# Nanobody substitutions against a phage tail assembly protein

The target was a phage tail assembly protein.

Target sequence: MMADTVDFRLDYPVEFKGEKIEVLSFRRRKARDLVAMDAVKGDMAKTMAMYASMCGRPLPVIEDMDADDFERMVEATLPLMGKAAAVAAAVAERQAKEPASP

Starting nanobody, numbered sequentially along the chain: QVQLVESGGGLVQAGDSLRLSCAASGRTSSLFSSGWFRQAPGKERERVASINFVTGSIDYADSVKGRFTISRDNAKRTLYLQMNTLKPEDTAVYYCAARHGFRSFYWGQGTQVTVSS

The two are predicted to dock like this:
Amino acid sequence: MMADTVDFRLDYPVEFKGEKIEVLSFRRRKARDLVAMDAVKGDMAKTMAMYASMCGRPLPVIEDMDADDFERMVEATLPLMGKAAAVAAAVAERQAKEPASP
Amino acid sequence: QVQLVESGGGLVQAGDSLRLSCAASGRTSSLFSSGWFRQAPGKERERVASINFVTGSIDYADSVKGRFTISRDNAKRTLYLQMNTLKPEDTAVYYCAARHGFRSFYWGQGTQVTVSS
Repeated sequence: MMADTVDFRLDYPVEFKGEKIEVLSFRRRKARDLVAMDAVKGDMAKTMAMYASMCGRPLPVIEDMDADDFERMVEATLPLMGKAAAVAAAVAERQAKEPASP
Repeated sequence: QVQLVESGGGLVQAGDSLRLSCAASGRTSSLFSSGWFRQAPGKERERVASINFVTGSIDYADSVKGRFTISRDNAKRTLYLQMNTLKPEDTAVYYCAARHGFRSFYWGQGTQVTVSS
């Protein structure tokens, strides 16, 4: 059975509006999560918006994560990213093998 | 730890093309992003192109859009920068960079690109 969700326990809980958040529950990435990236500017901020959308938390919750937890989250959630990231990597790889014409 | 080694720089004439390569070794499985930066004499280092490995997003500086293409070969763990229609303004030391999450970038040694008019 392929996992459809990841429950990610924070080593350093995030407090948001009086709630102590110790676990983030991510679902598989949907097109809506990629669209959420358009609401912010900057590569890191776009990535954080995507994660916030995938776990149903406000962006500030992701923004307030410990940096080590964020790195661990990235690795733990890779199975949830679907084919879109793989397609982008394959397109980039194909372009590297085809020299540009003058 | 991640180690990055650039190659492919040189002296060319305006209008020429070059392809830069960056070989990566070490702990590369959780890299968040990688890209190319450049620094001309007397200027601050600037981002030229980047790939976000988590989202698949590719981003370019406005000054190079349509002329430069970033790509990678996952099998060889190599990042490329194809630079077409080079201009004297592209003269700089080009650096390969990569990082895990919020951590500082790992940097290569740099490779000189000089474009004569």

All structures and outcomes described here are computed predictions that have not been verified by experiment.

## Trial 1: T55→I

The substitution T55→I, in the binder's CDR2, scored below the starting design, which remained the incumbent. T55 had rested against target M37, T47 and M50. Isoleucine removed its hydroxyl and added bulk, but the variant could not be placed reliably on the target, leaving the cause uncertain.

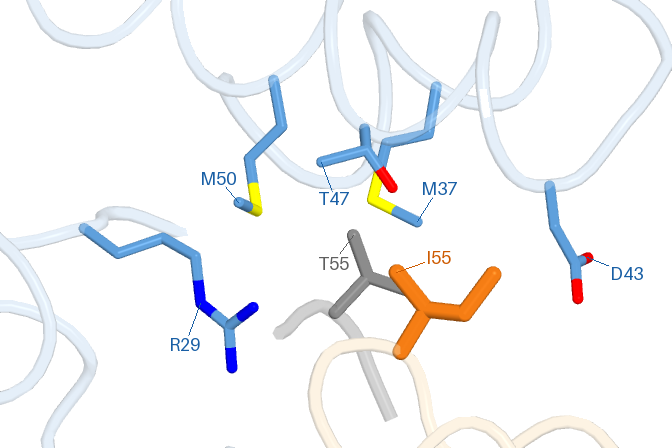
T55→I, with the old side chain in gray, the new one in orange, and target residues including M37, T47 and M50 in blue. The close-ups each come from a single predicted structure, whose polar contacts are dashed; the text follows the consensus of the predictions, so the two can differ.

## Trial 2: G101→V

In CDR3, G101→V was predicted to be helpful and was carried forward. Glycine had only grazed target M44 and F70, whereas valine packed against both and against E71. Filling this largely nonpolar space with a small branched side chain probably outweighed the loss of the salt bridge between binder R103 and target D68.

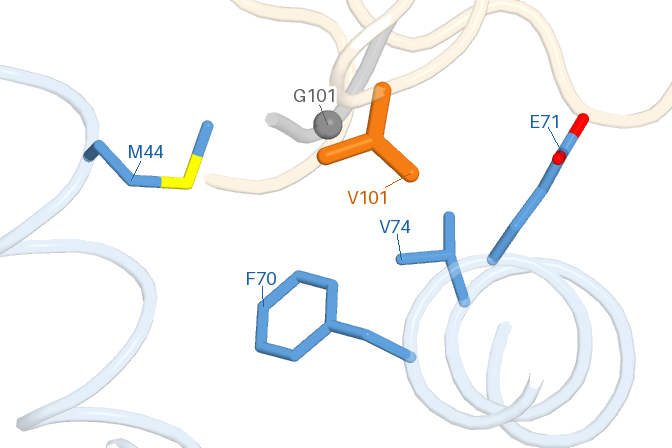
G101→V among target M44, F70, E71 and V74.

## Trial 3: S30→G

With S30→G in CDR1, the design scored far below the incumbent. Serine had lain against target E75, and no dependable binding pose emerged without it. Glycine may have both removed that contact and made the loop more flexible.

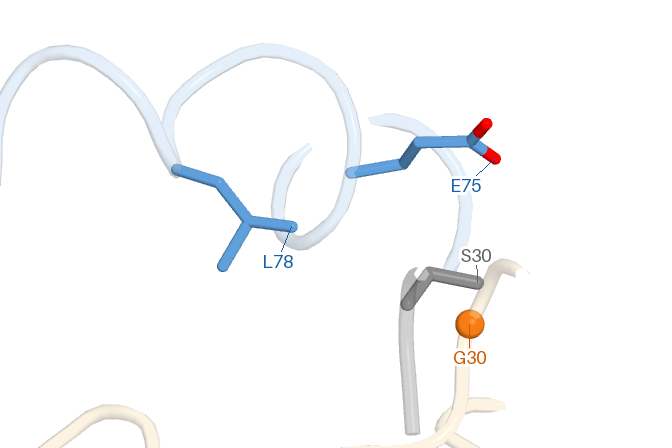
S30→G overlaid on the earlier pose, near target E75 and L78.

## Trial 4: R27→N and G56→P

Together, R27→N in CDR1 and G56→P in CDR2 were predicted to be very harmful. In the incumbent, R27 had no persistent contact and G56 only brushed target A88 and V91. The variant had no well-defined pose. Proline may have distorted CDR2, or the lost positive charge may have mattered, but the trial did not separate these effects.

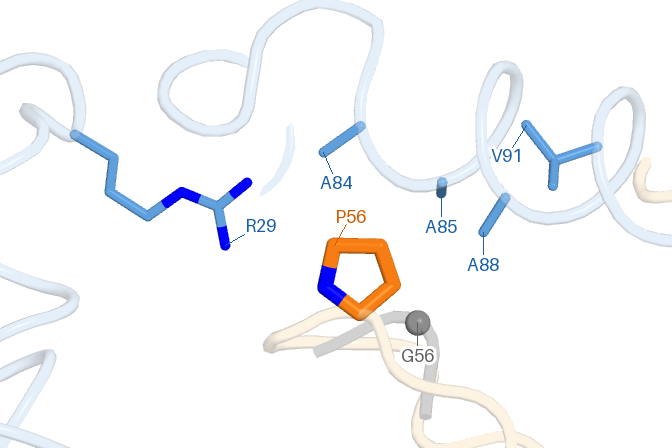
G56→P with target R29, A85, A88 and V91.

## Trial 5: T55→I

Applied to the incumbent carrying V101, T55→I was predicted to be harmless, though it was not retained. Isoleucine kept the contacts with target M37 and T47 and exchanged M50 for D43 and K46. Binder N52 lost its hydrogen bonds to target D43 and T47, while binder S57 gained one to D43 and R103 regained its salt bridge with target D68. These changes appeared to balance.

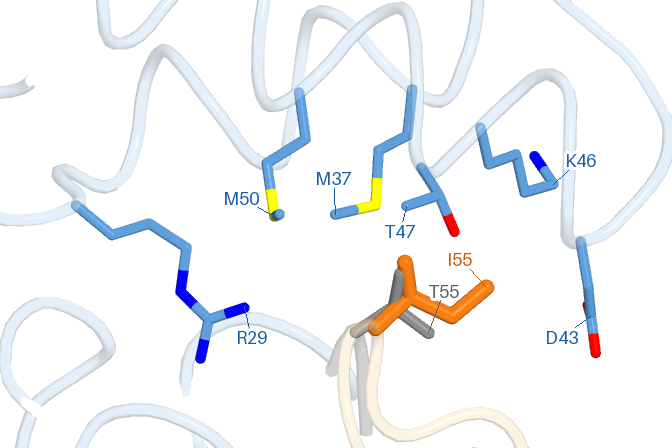
T55→I beside target M37, D43, K46, T47 and M50.

## Trial 6: F32→Y

The CDR1 substitution F32→Y scored above the incumbent and was kept. Tyrosine preserved phenylalanine's packing against target M44 and T47 and added hydrogen bonds to D43 and T47. Binder N52 stopped packing against D43 but remained hydrogen-bonded to it. The added hydroxyl probably suited a site where polar groups bordered a nonpolar surface.

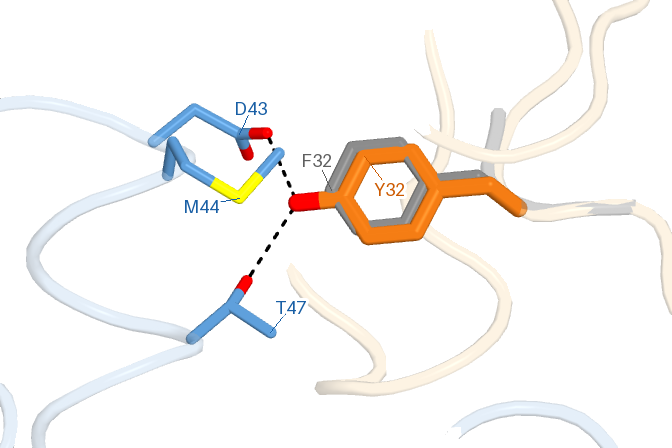
F32→Y with target D43, M44 and T47.

## Trial 7: S29→M

S29→M, in the binder's CDR1, was predicted to be strongly harmful. Serine had made only marginal contact with target E75 and L78, and the methionine variant lacked a reliable pose. So slight an original contact did not explain so large a decline.

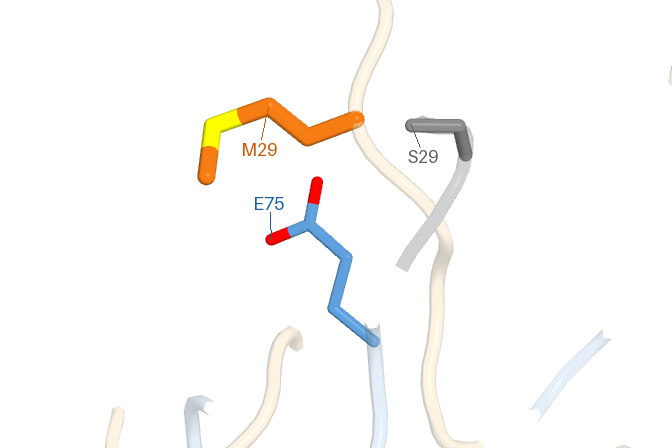
S29→M superimposed on the earlier pose, beside target E75.

## Trial 8: F102→L and R103→K

The CDR3 pair F102→L and R103→K scored far below the incumbent. F102 had packed against target M44, A67 and F70, and R103 had formed a salt bridge with target E71. The variant could not be positioned with confidence. Although hydrophobicity and charge were conserved, the aromatic ring, arginine's broad guanidinium group, or both may have been needed for the fit.

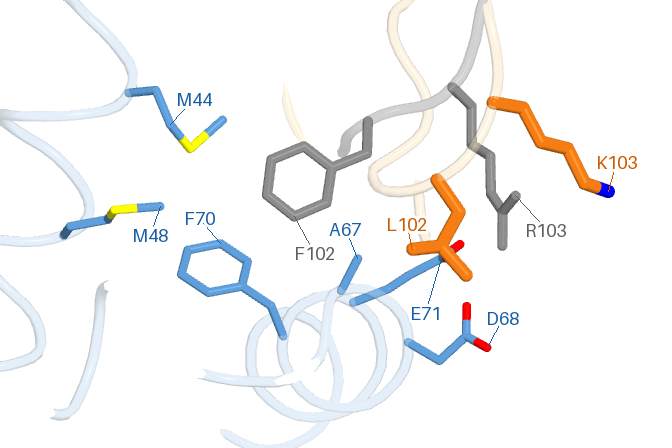
F102→L and R103→K overlaid on the earlier pose, with target M44, A67, D68, F70 and E71.

## Trial 9: T55→I and H100→K

Combining T55→I with H100→K in CDR3 scored about level with the incumbent, and neither substitution was kept. I55 again traded target M50 for D43 and K46, while K100 packed against target E71, which histidine had scarcely reached. The pose shifted, and binder S29 and S57 gained hydrogen bonds to target E75 and D43, respectively. Binder Y32 switched its bond with D43 to that residue's backbone, and N52 lost its bond to target T47, apparently leaving no net benefit.

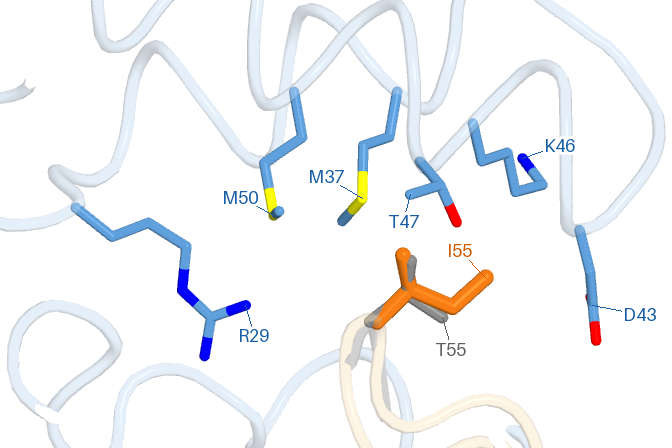
T55→I among target M37, D43, K46, T47 and M50.

## Trial 10: N52→E and R103→Y

N52→E in CDR2 with R103→Y in CDR3 was predicted to be very harmful. N52 had hydrogen-bonded to target D43 and T47, and R103 had paired with target E71. No trustworthy pose remained. One substitution put a negative charge near an aspartate and the other removed a glutamate's positive partner, so either could have been responsible.

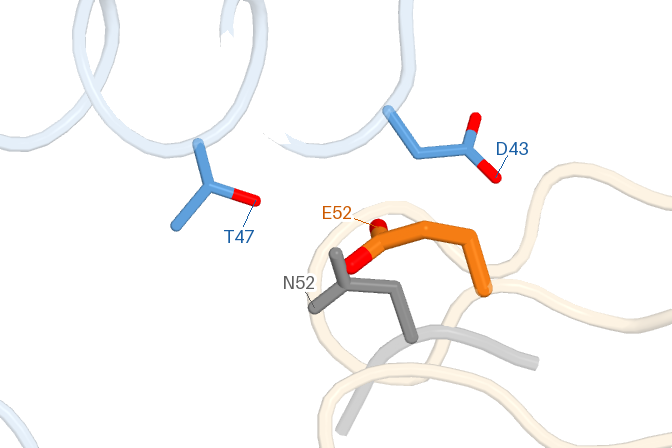
N52→E next to target D43 and T47.

## Trial 11: T55→I

On its own in the design carrying Y32 and V101, T55→I scored about the same as the incumbent, which stayed in place. Isoleucine contacted target M37, D43, K46 and T47, giving up M50. Binder S57 gained a hydrogen bond to target D43, but Y32 lost its own, N52 lost its bond to target T47, and binder D59 approached the like-charged D43. The substitution seemed to redistribute contacts without improving them overall.

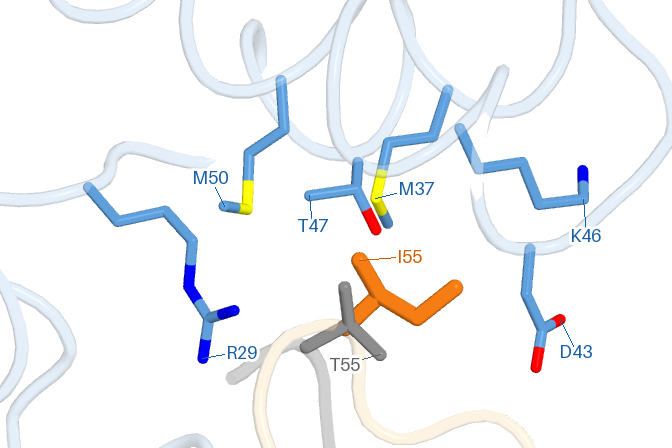
T55→I with target R29, M37, D43, K46, T47 and M50.

## Trial 12: V101→Y

V101→Y in CDR3 scored far below the incumbent. Valine had fitted against target M44, F70 and E71, whereas the tyrosine variant had no settled pose. Taken with the earlier result for glycine, this suggested a space that accommodated a small nonpolar side chain but not a large ring.

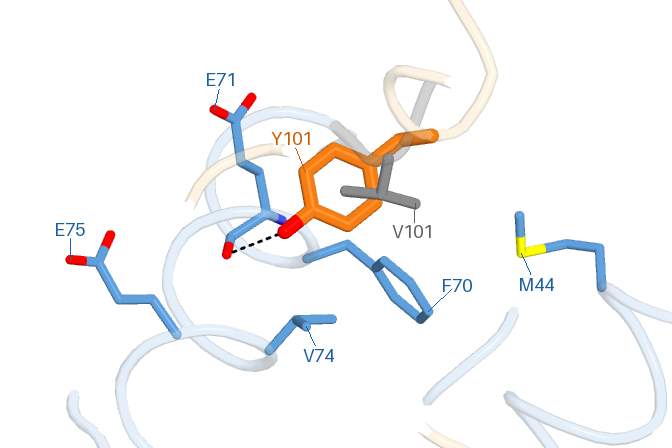
V101→Y among target M44, F70, E71, V74 and E75.

## Trial 13: G56→K

The CDR2 substitution G56→K was predicted to be severely harmful. Glycine had no lasting target contact, and the variant could not be placed reliably, so contacts offered no explanation. The loop may have needed glycine's small size or backbone freedom, which would also fit the result for the pair containing G56→P.

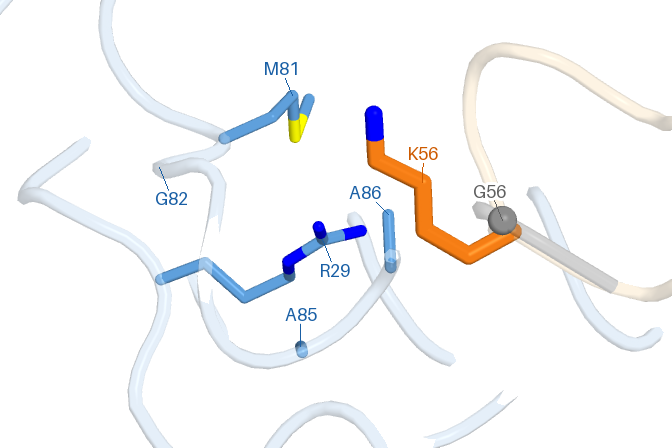
G56→K overlaid on the earlier pose, near target R29, M81, G82, A85 and A86.

## Trial 14: T55→N

T55→N was predicted to be harmless but was not adopted. Asparagine kept the packing against target M37, lost M50, and hydrogen-bonded to T47 and the backbone of D43. As the pose moved, binder N52 lost its bond to target T47 and V101 lost its packing against target M44, which plausibly offset the new bonds.

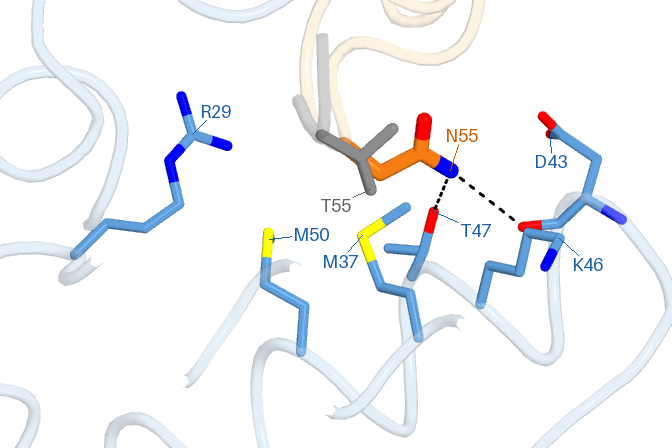
T55→N beside target M37, D43, T47 and M50.

## Trial 15: S30→W and Y32→T

A design with both S30→W and Y32→T in CDR1 scored far below the incumbent. S30 had contacted target E75, while Y32 had supplied packing and hydrogen bonds around target D43, M44 and T47. The variant's pose was unresolved. Tryptophan may have been too bulky, or threonine too short to replace tyrosine, but neither was tested alone.

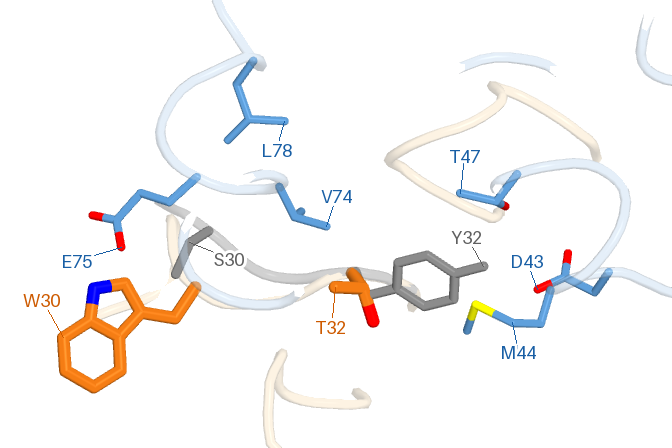
S30→W and Y32→T superimposed on the earlier pose, with target D43, M44, T47, E75 and L78.

## Trial 16: S30→G

Repeated with Y32 present, S30→G was again predicted to be very harmful. Removing the serine that lay against target E75 once more left no dependable pose. The extra hydrogen bonds from Y32 apparently could not compensate.

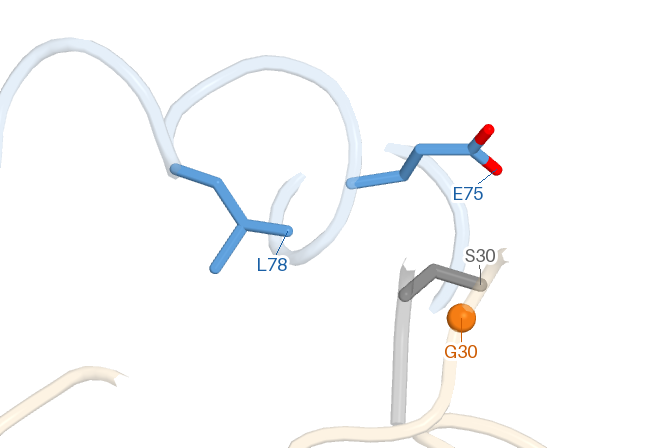
S30→G laid onto the earlier pose, beside target E75 and L78.

## Trial 17: S29→R and F53→L

S29→R in CDR1 with F53→L in CDR2 scored above the incumbent, and both were retained. Binder R29, like the serine before it, only skimmed target E75 and L78, and neither F53 nor L53 held a steady contact. The pose shifted, but direct contacts did not explain the gain. Longer-range attraction between arginine and the acidic target surface was possible, although neither substitution could be credited separately.

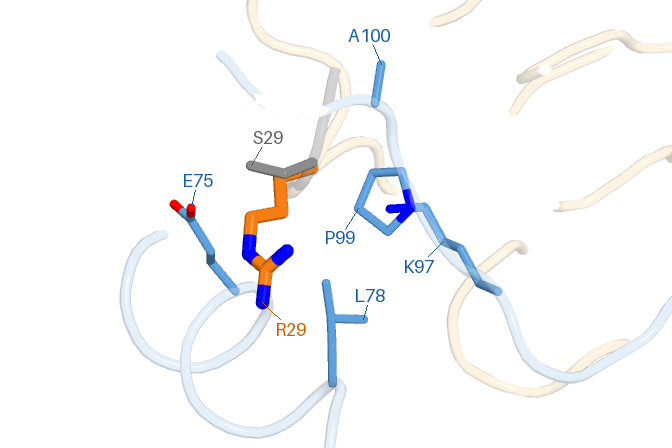
Binder S29→R with target E75, L78, K97, P99 and A100.

## The design with S29→R, F32→Y, F53→L and G101→V

The best design carried these four substitutions and scored far above the starting nanobody, with moderate confidence in its predicted interface.

Final sequence: QVQLVESGGGLVQAGDSLRLSCAASGRTRSLYSSGWFRQAPGKERERVASINLVTGSIDYADSVKGRFTISRDNAKRTLYLQMNTLKPEDTAVYYCAARHVFRSFYWGQGTQVTVSS

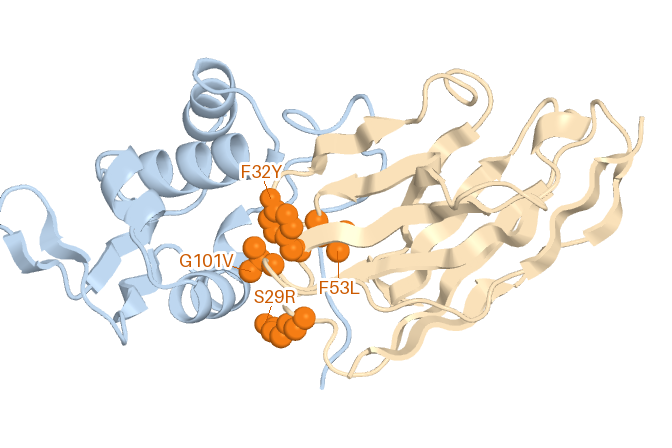
The whole final complex, with the target in pale blue, the binder in pale orange and the side chains that differ from the start as orange spheres.

The predictions favored a binder that covered the nonpolar patch at target M44, A67 and F70, using a compact valine at position 101 beside the aromatic F102. At target D43 and T47, they favored hydrogen bonds from binder Y32 and N52, with tyrosine also providing a ring for packing. Binder V54, which was never varied, packed against target Y51 and made a backbone hydrogen bond to target R29. Along the acidic stretch of target D68, E71 and E75, binder R27 and R103 formed salt bridges in the final model, and serine was preferred to glycine at position 30.

Binder position 55 tolerated isoleucine or asparagine in designs carrying V101, but neither improved on threonine. The predictions argued against glycine at 30, methionine at 29, lysine in place of G56 and a bulky tyrosine at 101. They also disfavored replacing R27, N52, F102 or R103, or introducing W30, T32 or P56, although that evidence came only from paired substitutions.